A minibinder against a protochlorophyllide reductase subunit B-like domain

The starting design was a 67-residue minibinder directed at a light-independent protochlorophyllide reductase subunit B-like C-terminal domain-containing protein from unclassified Nitrospirota. All structures and outcomes described here were computed, and none was measured.

Target sequence: MKPASLSMKVSCCCGAAMETRALEEASPLLYHLTLACLACANWMAVSGRPEEIEPWVTRTLWSREARHELERLPPHIEPLVRGEVETYADKNGVCLITLSLLQEARNRGQVSWSREAGERLANIPAAVRAMAKIEIERMAIERGLPEVTESLMNEAKLKFLGMRG

Starting binder: QVFEDLLDEEEFEKIAKKFGLDFELFKKLLESLSEIEFHFKHKNKNYTIKISRRGKKKLFLIRILED

Here is the predicted structure of the unmutated complex.
Amino acid sequence: MKPASLSMKVSCCCGAAMETRALEEASPLLYHLTLACLACANWMAVSGRPEEIEPWVTRTLWSREARHELERLPPHIEPLVRGEVETYADKNGVCLITLSLLQEARNRGQVSWSREAGERLANIPAAVRAMAKIEIERMAIERGLPEVTESLMNEAKLKFLGMRG
Amino acid sequence: QVFEDLLDEEEFEKIAKKFGLDFELFKKLLESLSEIEFHFKHKNKNYTIKISRRGKKKLFLIRILED
């Protein structure tokens, strides 16, 4: 049986399926979800509490608020953060990326850095330092580590530079 | 053009059938959702129907607009 996606069997009067298109976080207690027919110009907006709306979203969808926040990032960073957040959502079995989920994913990506690890990060060339930081923080998050230590930096160096024997 | 009325379930079903809408789907959706706004074409005219429950789930505030 399909999950909560088209399980509501939302069909247009033309017979085609309706697809989730957009979600607005109107308030912490009220979501507006827009669905559009795959075949014609019909569309629907539904309103409800987050827990009532979230099951409708069965493929990755960024809320308007989360998307706006993501788009504030520099263009060369935005794709990396988008990937991190989508990976985080997927690992938690969540398709709807709200502002709260974005902040949660980014807070976990803002793991602490030991002084030693921070010094090693500072020695990475500036041109790639932001990307390296993101990748190493991803490694820490995947391992459930609250801090990037020198030990993780050693592992990252081996993996990144192909120095693993 | 604005039409607004508070309907019971039977009246809602009649309106839904008149416009070719899926009454059972809307009824099921409104068991958990506060409001539905549906934009559709019927007999070559564009309509918006707005449906919300009032008080108890068996009374429906229905607004129909011709776009």

The binder's second strand, from Ser34 to Lys41, lay along target residues Asn42 to Ser47, joined by backbone hydrogen bonds. From it, Ile36 met target Met44 and Val46, while Phe38 rested against target Cys13, Asn42, Trp43 and Met44. In the binder's second helix, Leu25 touched target Val10 and Leu29 touched target Met44 and Trp56. Leu33, in the connecting loop, reached target Val46, Glu52, Ile53 and Trp56. Each design was made from, and compared with, the best so far, called the incumbent. Substitutions always refer to the binder.

1. The combination p.Lys28Leu + p.Phe38Asp + p.Phe40Asp was computed to be strongly unfavorable. No reliable binding arrangement emerged. Lys28 and Phe40 had only grazed the target, whereas Phe38 had covered a largely nonpolar patch, where a charged aspartate would plausibly be costly.

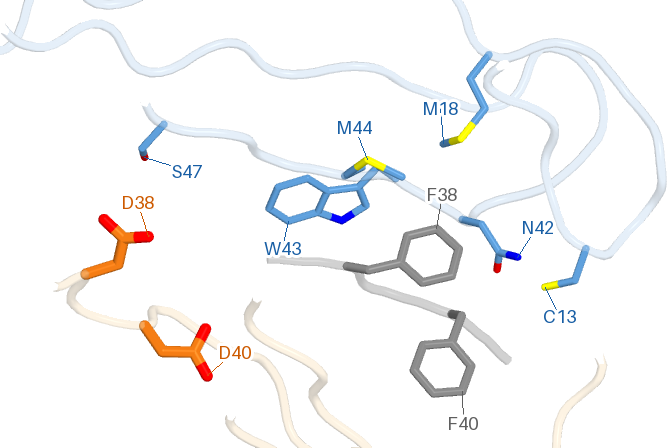
Substitutions p.Phe38Asp + p.Phe40Asp laid onto the earlier pose near target Cys13, Trp43 and Met44, with old side chains gray, new ones orange and target residues blue. Dashes in these pictures mark polar contacts in a single prediction; only those that persist from model to model count as bonds in the text.

2. Next, p.Glu35Gln + p.His39Tyr + p.Phe40Leu was predicted to be deleterious. Glu35 and His39 had bonded to the backbone of target Ser47 and Trp43. Such bonds need no particular side chain, yet the complex could not be modelled with confidence, leaving the cause open.

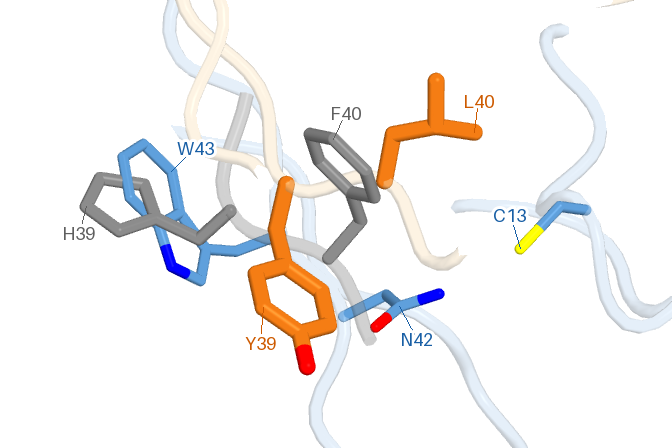
Substitutions p.His39Tyr + p.Phe40Leu near target Cys13, Asn42 and Trp43.

3. The design with p.Leu25Phe + p.Glu35Ile + p.Phe38Gln was expected to hurt binding severely. Its placement was uncertain. Polar glutamine may have been a poor substitute for the ring against target Cys13 and Met44, although the larger side chain beside target Val10 could also have contributed.

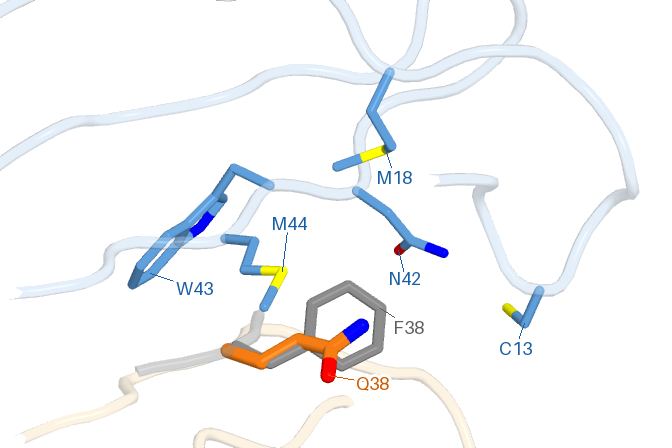
Substitution p.Phe38Gln near target Cys13, Trp43 and Met44.

4. With p.Leu29Trp + p.Phe40Leu, the change was computed to be highly unfavorable. Again there was no dependable pose. Leu29 had fitted against target Met44 and Trp56, and an indole was perhaps too bulky there.

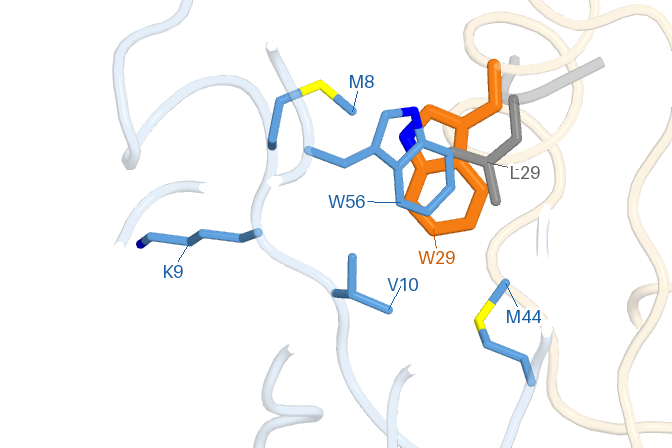
Substitution p.Leu29Trp near target Val10, Met44 and Trp56.

5. The set p.Leu25Phe + p.Glu35Pro + p.Phe38Leu was predicted to be deleterious. Phe25 kept target Val10 and added Met44, and Pro35 retained a backbone bond to target Ser47. Leu38, however, held only target Met44, giving up Cys13, Asn42 and Trp43. This suggested that hydrophobicity alone could not replace the reach of a ring.

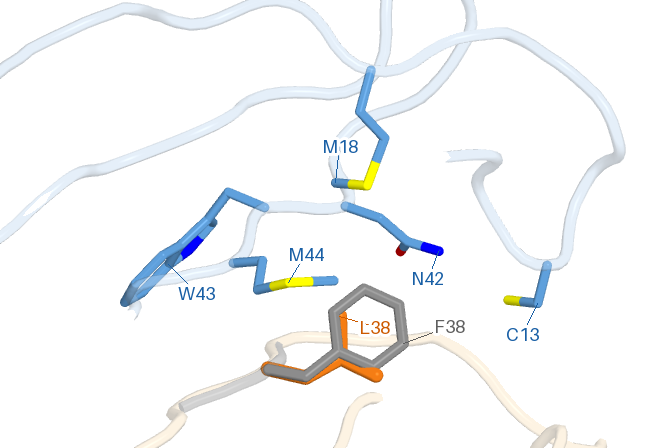
Substitution p.Phe38Leu near target Cys13, Asn42, Trp43 and Met44.

6. Together, p.Leu25Ile + p.Leu29Asp + p.Glu37Val were expected to hurt considerably. The binder found no well-defined position. The likeliest culprit was Asp29, which put a carboxylate where leucine had met target Met44 and Trp56, though the substitutions were not separated.

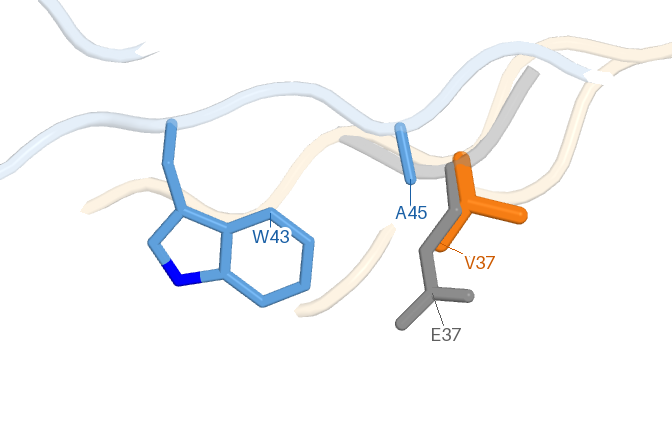
Substitution p.Glu37Val near target Trp43 and Ala45.

7. The pair p.Leu33Val + p.Glu37Val was computed to be strongly favorable and became the incumbent. Val33 kept target Val46 and Ile53 but released Glu52 and Trp56, while Val37 preserved the backbone bond to target Ala45. Binder Ser32 gained a hydrogen bond to target Trp56, and binder Ser34 gained one to the backbone of target Ser47. A smaller loop residue may have let these serines settle closer, and valine generally suits strands, so either substitution could have helped.

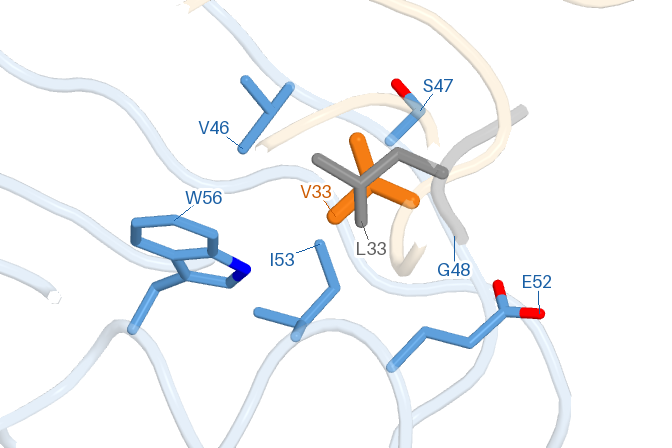
Substitution p.Leu33Val near target Val46, Glu52, Ile53 and Trp56.

8. For p.Lys28Arg + p.Ser34Pro + p.Phe40Trp, the effect was predicted to be strongly deleterious. Pro34, lacking both an amide hydrogen and a hydroxyl, traded the hydrogen bonds to target Ser47 for simple contact with Ser47 and Gly48. Arg28 left target Trp56. Trp40 reached target Cys12 and Cys13, but binder Phe38 lost target Cys13, Asn42 and Trp43, possibly displaced by its larger neighbor.

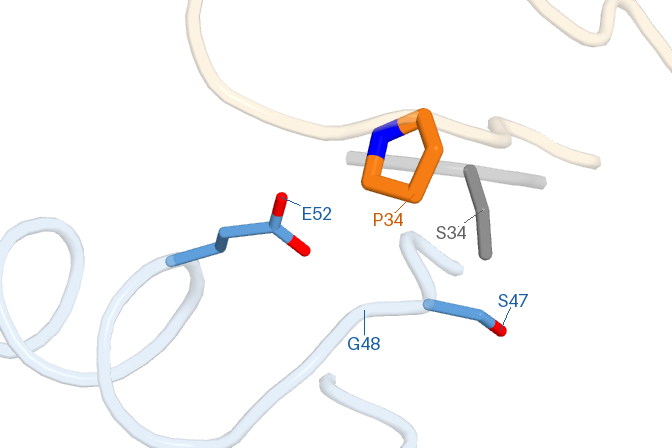
Substitution p.Ser34Pro near target Ser47, Gly48 and Glu52.

9. Introducing p.Phe38Tyr + p.Lys41Glu was expected to help, and both were carried forward. Tyr38 kept a ring against target Cys13, Met18, Trp43 and Met44 and added a hydrogen bond to the Cys13 backbone. Glu41 bonded to target Asn42 through its backbone, as lysine had. Elsewhere, binder Phe26 met target Met44, and binder Ser32 bonded to the backbone of target Glu52. The new hydroxyl offered an attractive explanation, but was not tested alone.

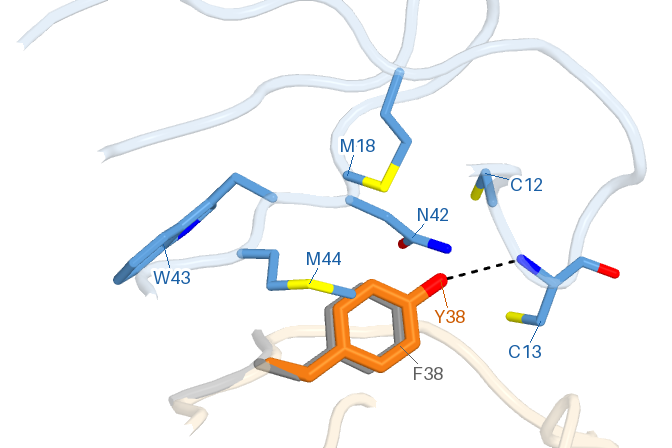
Substitution p.Phe38Tyr near target Cys13, Met18, Trp43 and Met44.

10. The substitutions p.Ser34Leu + p.Tyr38Asn were computed to be very unfavorable. No trustworthy complex resulted. Leucine could not supply a side-chain hydrogen bond to target Ser47, and asparagine was probably too small and polar to cover the patch around target Met44.

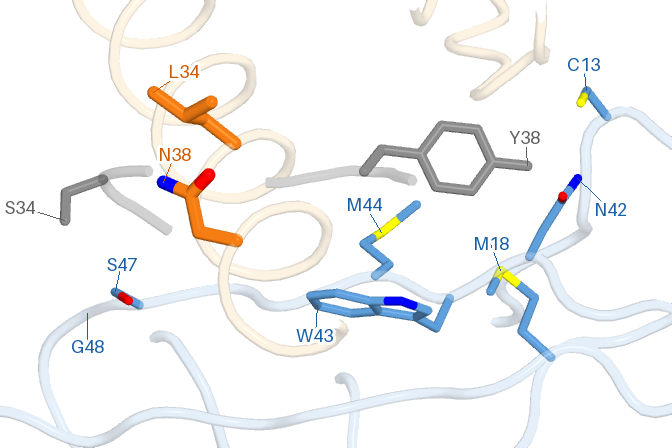
Substitutions p.Ser34Leu + p.Tyr38Asn laid onto the earlier pose near target Cys13, Met44 and Ser47.

11. A design carrying p.Ser32Ala + p.Glu35Gln was predicted to be deleterious. Gln35 maintained the backbone bond to target Ser47, but Ala32 lost the hydrogen bonds to target Glu52 and Trp56. Binder Leu25 and Phe40 also lost target Val10 and Cys13, respectively. The missing hydroxyl at the end of the helix seemed the more probable cause.

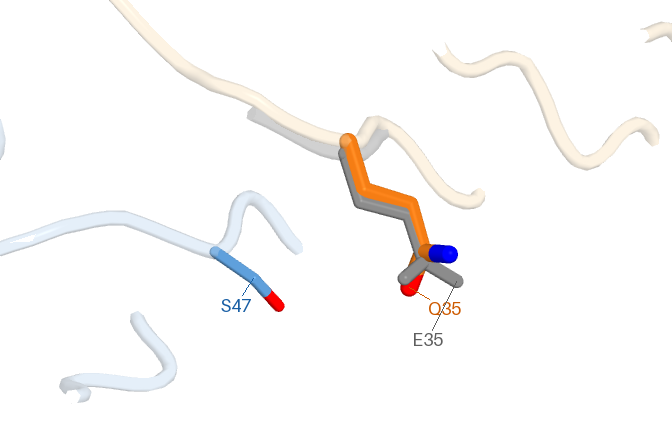
Substitution p.Glu35Gln beside target Ser47.

12. The combination p.Val37Glu + p.Tyr38Phe + p.His39Lys was expected to hurt greatly. The model could not place the binder securely. Two earlier substitutions had been undone, removing a strand-favoring valine and the hydroxyl near target Cys13, and the ring beside target Trp43 had become a flexible, charged chain. Their separate effects remained unknown.

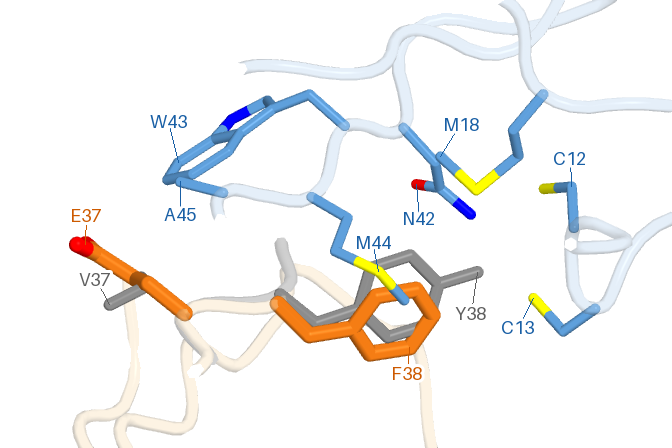
Substitutions p.Val37Glu + p.Tyr38Phe near target Cys13, Trp43 and Ala45.

13. In combination, p.Lys28Arg + p.Glu35Gln + p.His39Asn were predicted to be neutral, and the incumbent stayed. Arg28 only brushed target Met8 and Trp56, where lysine had rested more fully. Gln35 kept its backbone bond, and Asn39 reproduced histidine's bond and contact with target Trp43. The apparent tolerance of Gln35 strengthened the case against Ala32 in design 11.

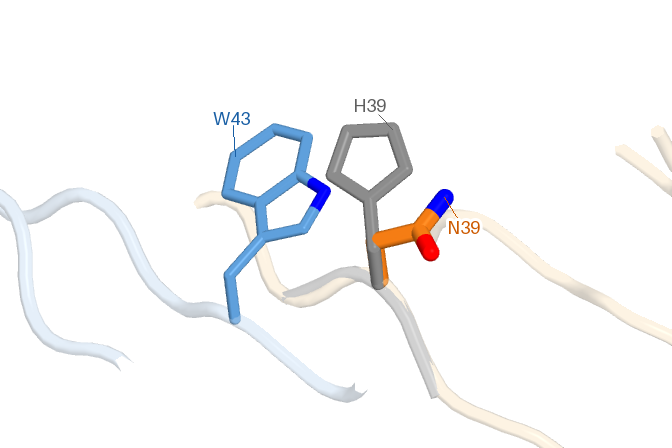
Substitution p.His39Asn beside target Trp43.

14. The effect of p.Lys28Glu + p.Glu35Ala + p.Phe40Tyr was computed to be negligible, so none was retained. Glu28 still touched target Trp56 despite the reversed charge, though it left Met8. Ala35 bonded to target Ser47, and Tyr40 added target Asn42 to Cys13. Position 35 appeared to contribute chiefly through its backbone.

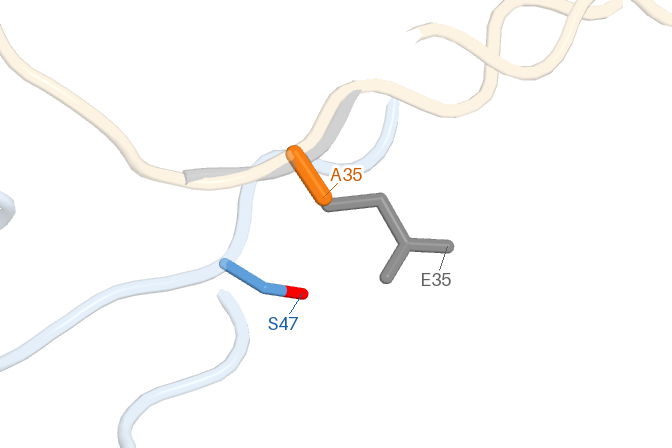
Substitution p.Glu35Ala beside target Ser47.

15. Making p.His39Tyr + p.Phe40Met was predicted to be highly deleterious. Tyr39 preserved the interactions with target Trp43, while Met40 exchanged target Cys13 for Asn42. Farther away, binder Leu29 lost target Met44 and binder Ser32 lost its bond to target Glu52. The helix may have shifted, but the local contacts did not explain so large a penalty.

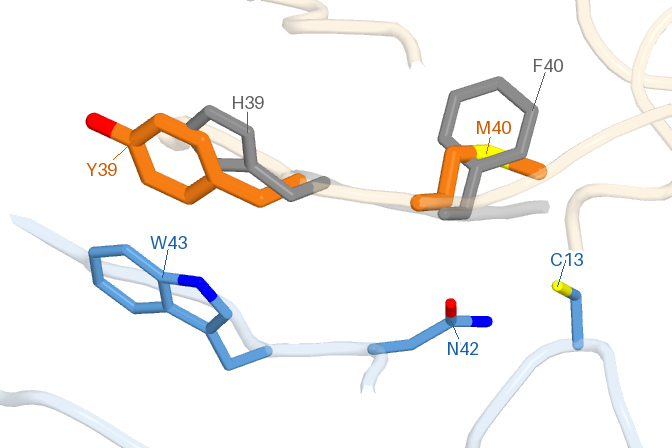
Substitutions p.His39Tyr + p.Phe40Met near target Cys13, Asn42 and Trp43.

16. The pair p.Val33Pro + p.Phe40Leu was expected to hurt. Pro33 withdrew from target Val46 and Ile53, merely skimming Ser47 and Glu52. Binder Ser32 lost its hydrogen bonds and binder Leu29 lost target Met44, whereas Leu40 still touched target Cys13 and added Asn42. Proline had plausibly reshaped the loop between helix and strand.

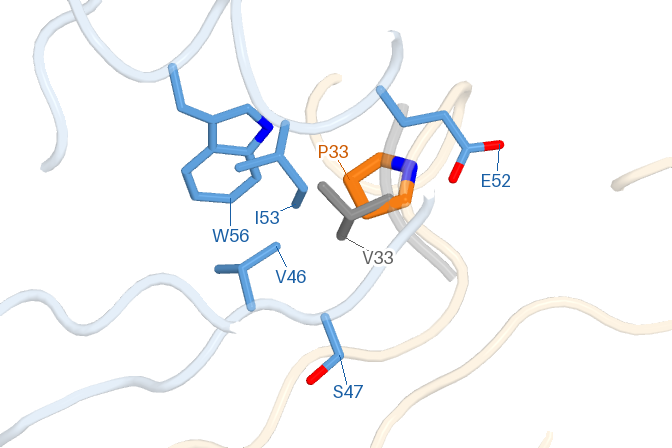
Substitution p.Val33Pro near target Val46, Ser47, Glu52 and Ile53.

17. The set p.Glu35Arg + p.Ile36Val + p.His39Asn was computed to be favorable and became the incumbent. Arg35 kept the backbone bond to target Ser47, Val36 still met target Met44 and Val46, and Asn39 stayed against target Trp43. Binder Val33 gained contact with target Glu52. A slightly smaller residue at position 36 might have allowed closer seating, but the nearly unchanged contacts did not identify the source of the gain.

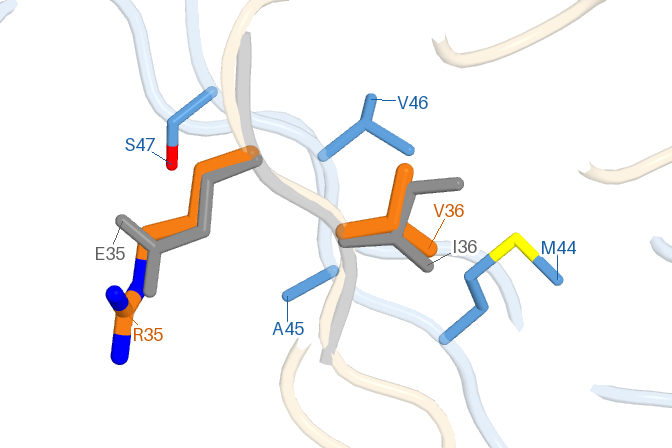
Substitutions p.Glu35Arg + p.Ile36Val near target Met44, Val46 and Ser47.

18. With p.Leu25Asn + p.Lys28Tyr + p.Val37Ile, the result was predicted to be strongly deleterious. Tyr28 and Ile37 kept their predecessors' contacts. Asn25 replaced nonpolar contact with target Val10 by a hydrogen bond to the backbone of target Ser11, and binder Ser32 lost its bonds to target Glu52 and Trp56. The new bond apparently did not compensate for the loosened helix.

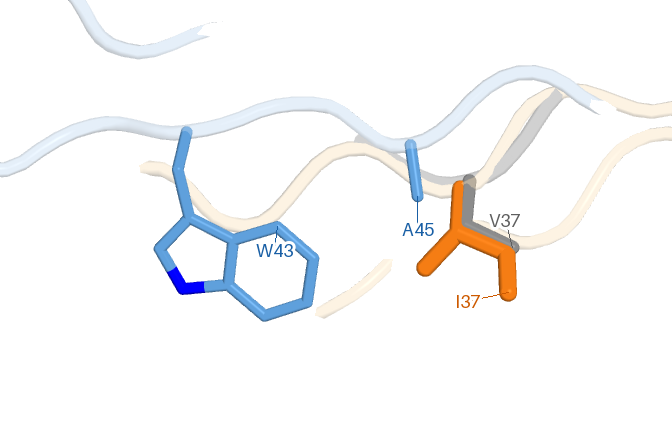
Substitution p.Val37Ile near target Trp43 and Ala45.

19. The substitutions p.Leu25Phe + p.Ser34Asn + p.Tyr38Val were expected to hurt severely. No convincing arrangement was obtained. Valine offered neither tyrosine's broad surface nor its hydroxyl for target Cys13, and the changes beside target Val10 and Ser47 may have added to the loss.

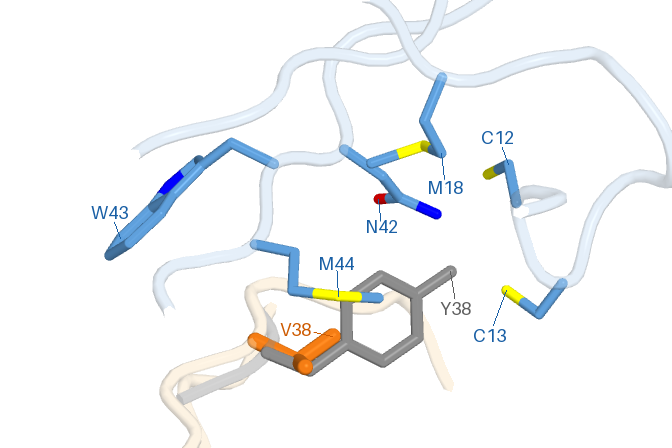
Substitution p.Tyr38Val near target Cys13, Met18, Trp43 and Met44.

Design 17 was the best overall, computed to be far more favorable than the start and modelled with a confident interface. It carried p.Leu33Val + p.Glu35Arg + p.Ile36Val + p.Glu37Val + p.Phe38Tyr + p.His39Asn + p.Lys41Glu.

Final binder: QVFEDLLDEEEFEKIAKKFGLDFELFKKLLESVSRVVYNFEHKNKNYTIKISRRGKKKLFLIRILED

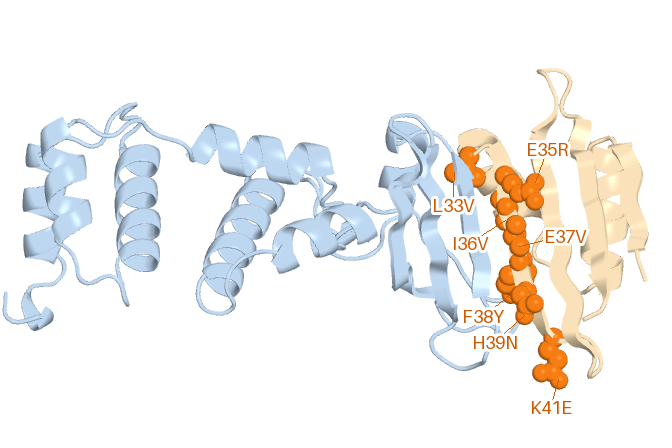
The whole final complex, with the target pale blue, the binder pale orange and side chains differing from the start as orange spheres.

The predictions favored a binder strand paired with target Trp43 to Ser47, flanked by nonpolar side chains and a few well-placed hydroxyls. Binder position 38 did best with an aromatic ring, preferably tyrosine, covering target Met18, Trp43 and Met44 and bonding to the Cys13 backbone. Leucines at binder positions 25 and 29 suited target Val10, Met44 and Trp56. Compact valines fitted positions 33 and 36 against target Val46, and position 37 within the strand. Serines at 32 and 34 supplied hydrogen bonds to target Glu52, Trp56 and Ser47. Positions 28 and 35 accepted either charge, position 39 accepted histidine or asparagine, and position 40 accepted phenylalanine or tyrosine.

Since substitutions always came in groups, the cautions were inferences too. The predictions argued against nonaromatic residues at binder position 38, polar or bulkier replacements for Leu25 and Leu29, proline at 33 or 34, tyrosine at 39, and removal of either serine hydroxyl.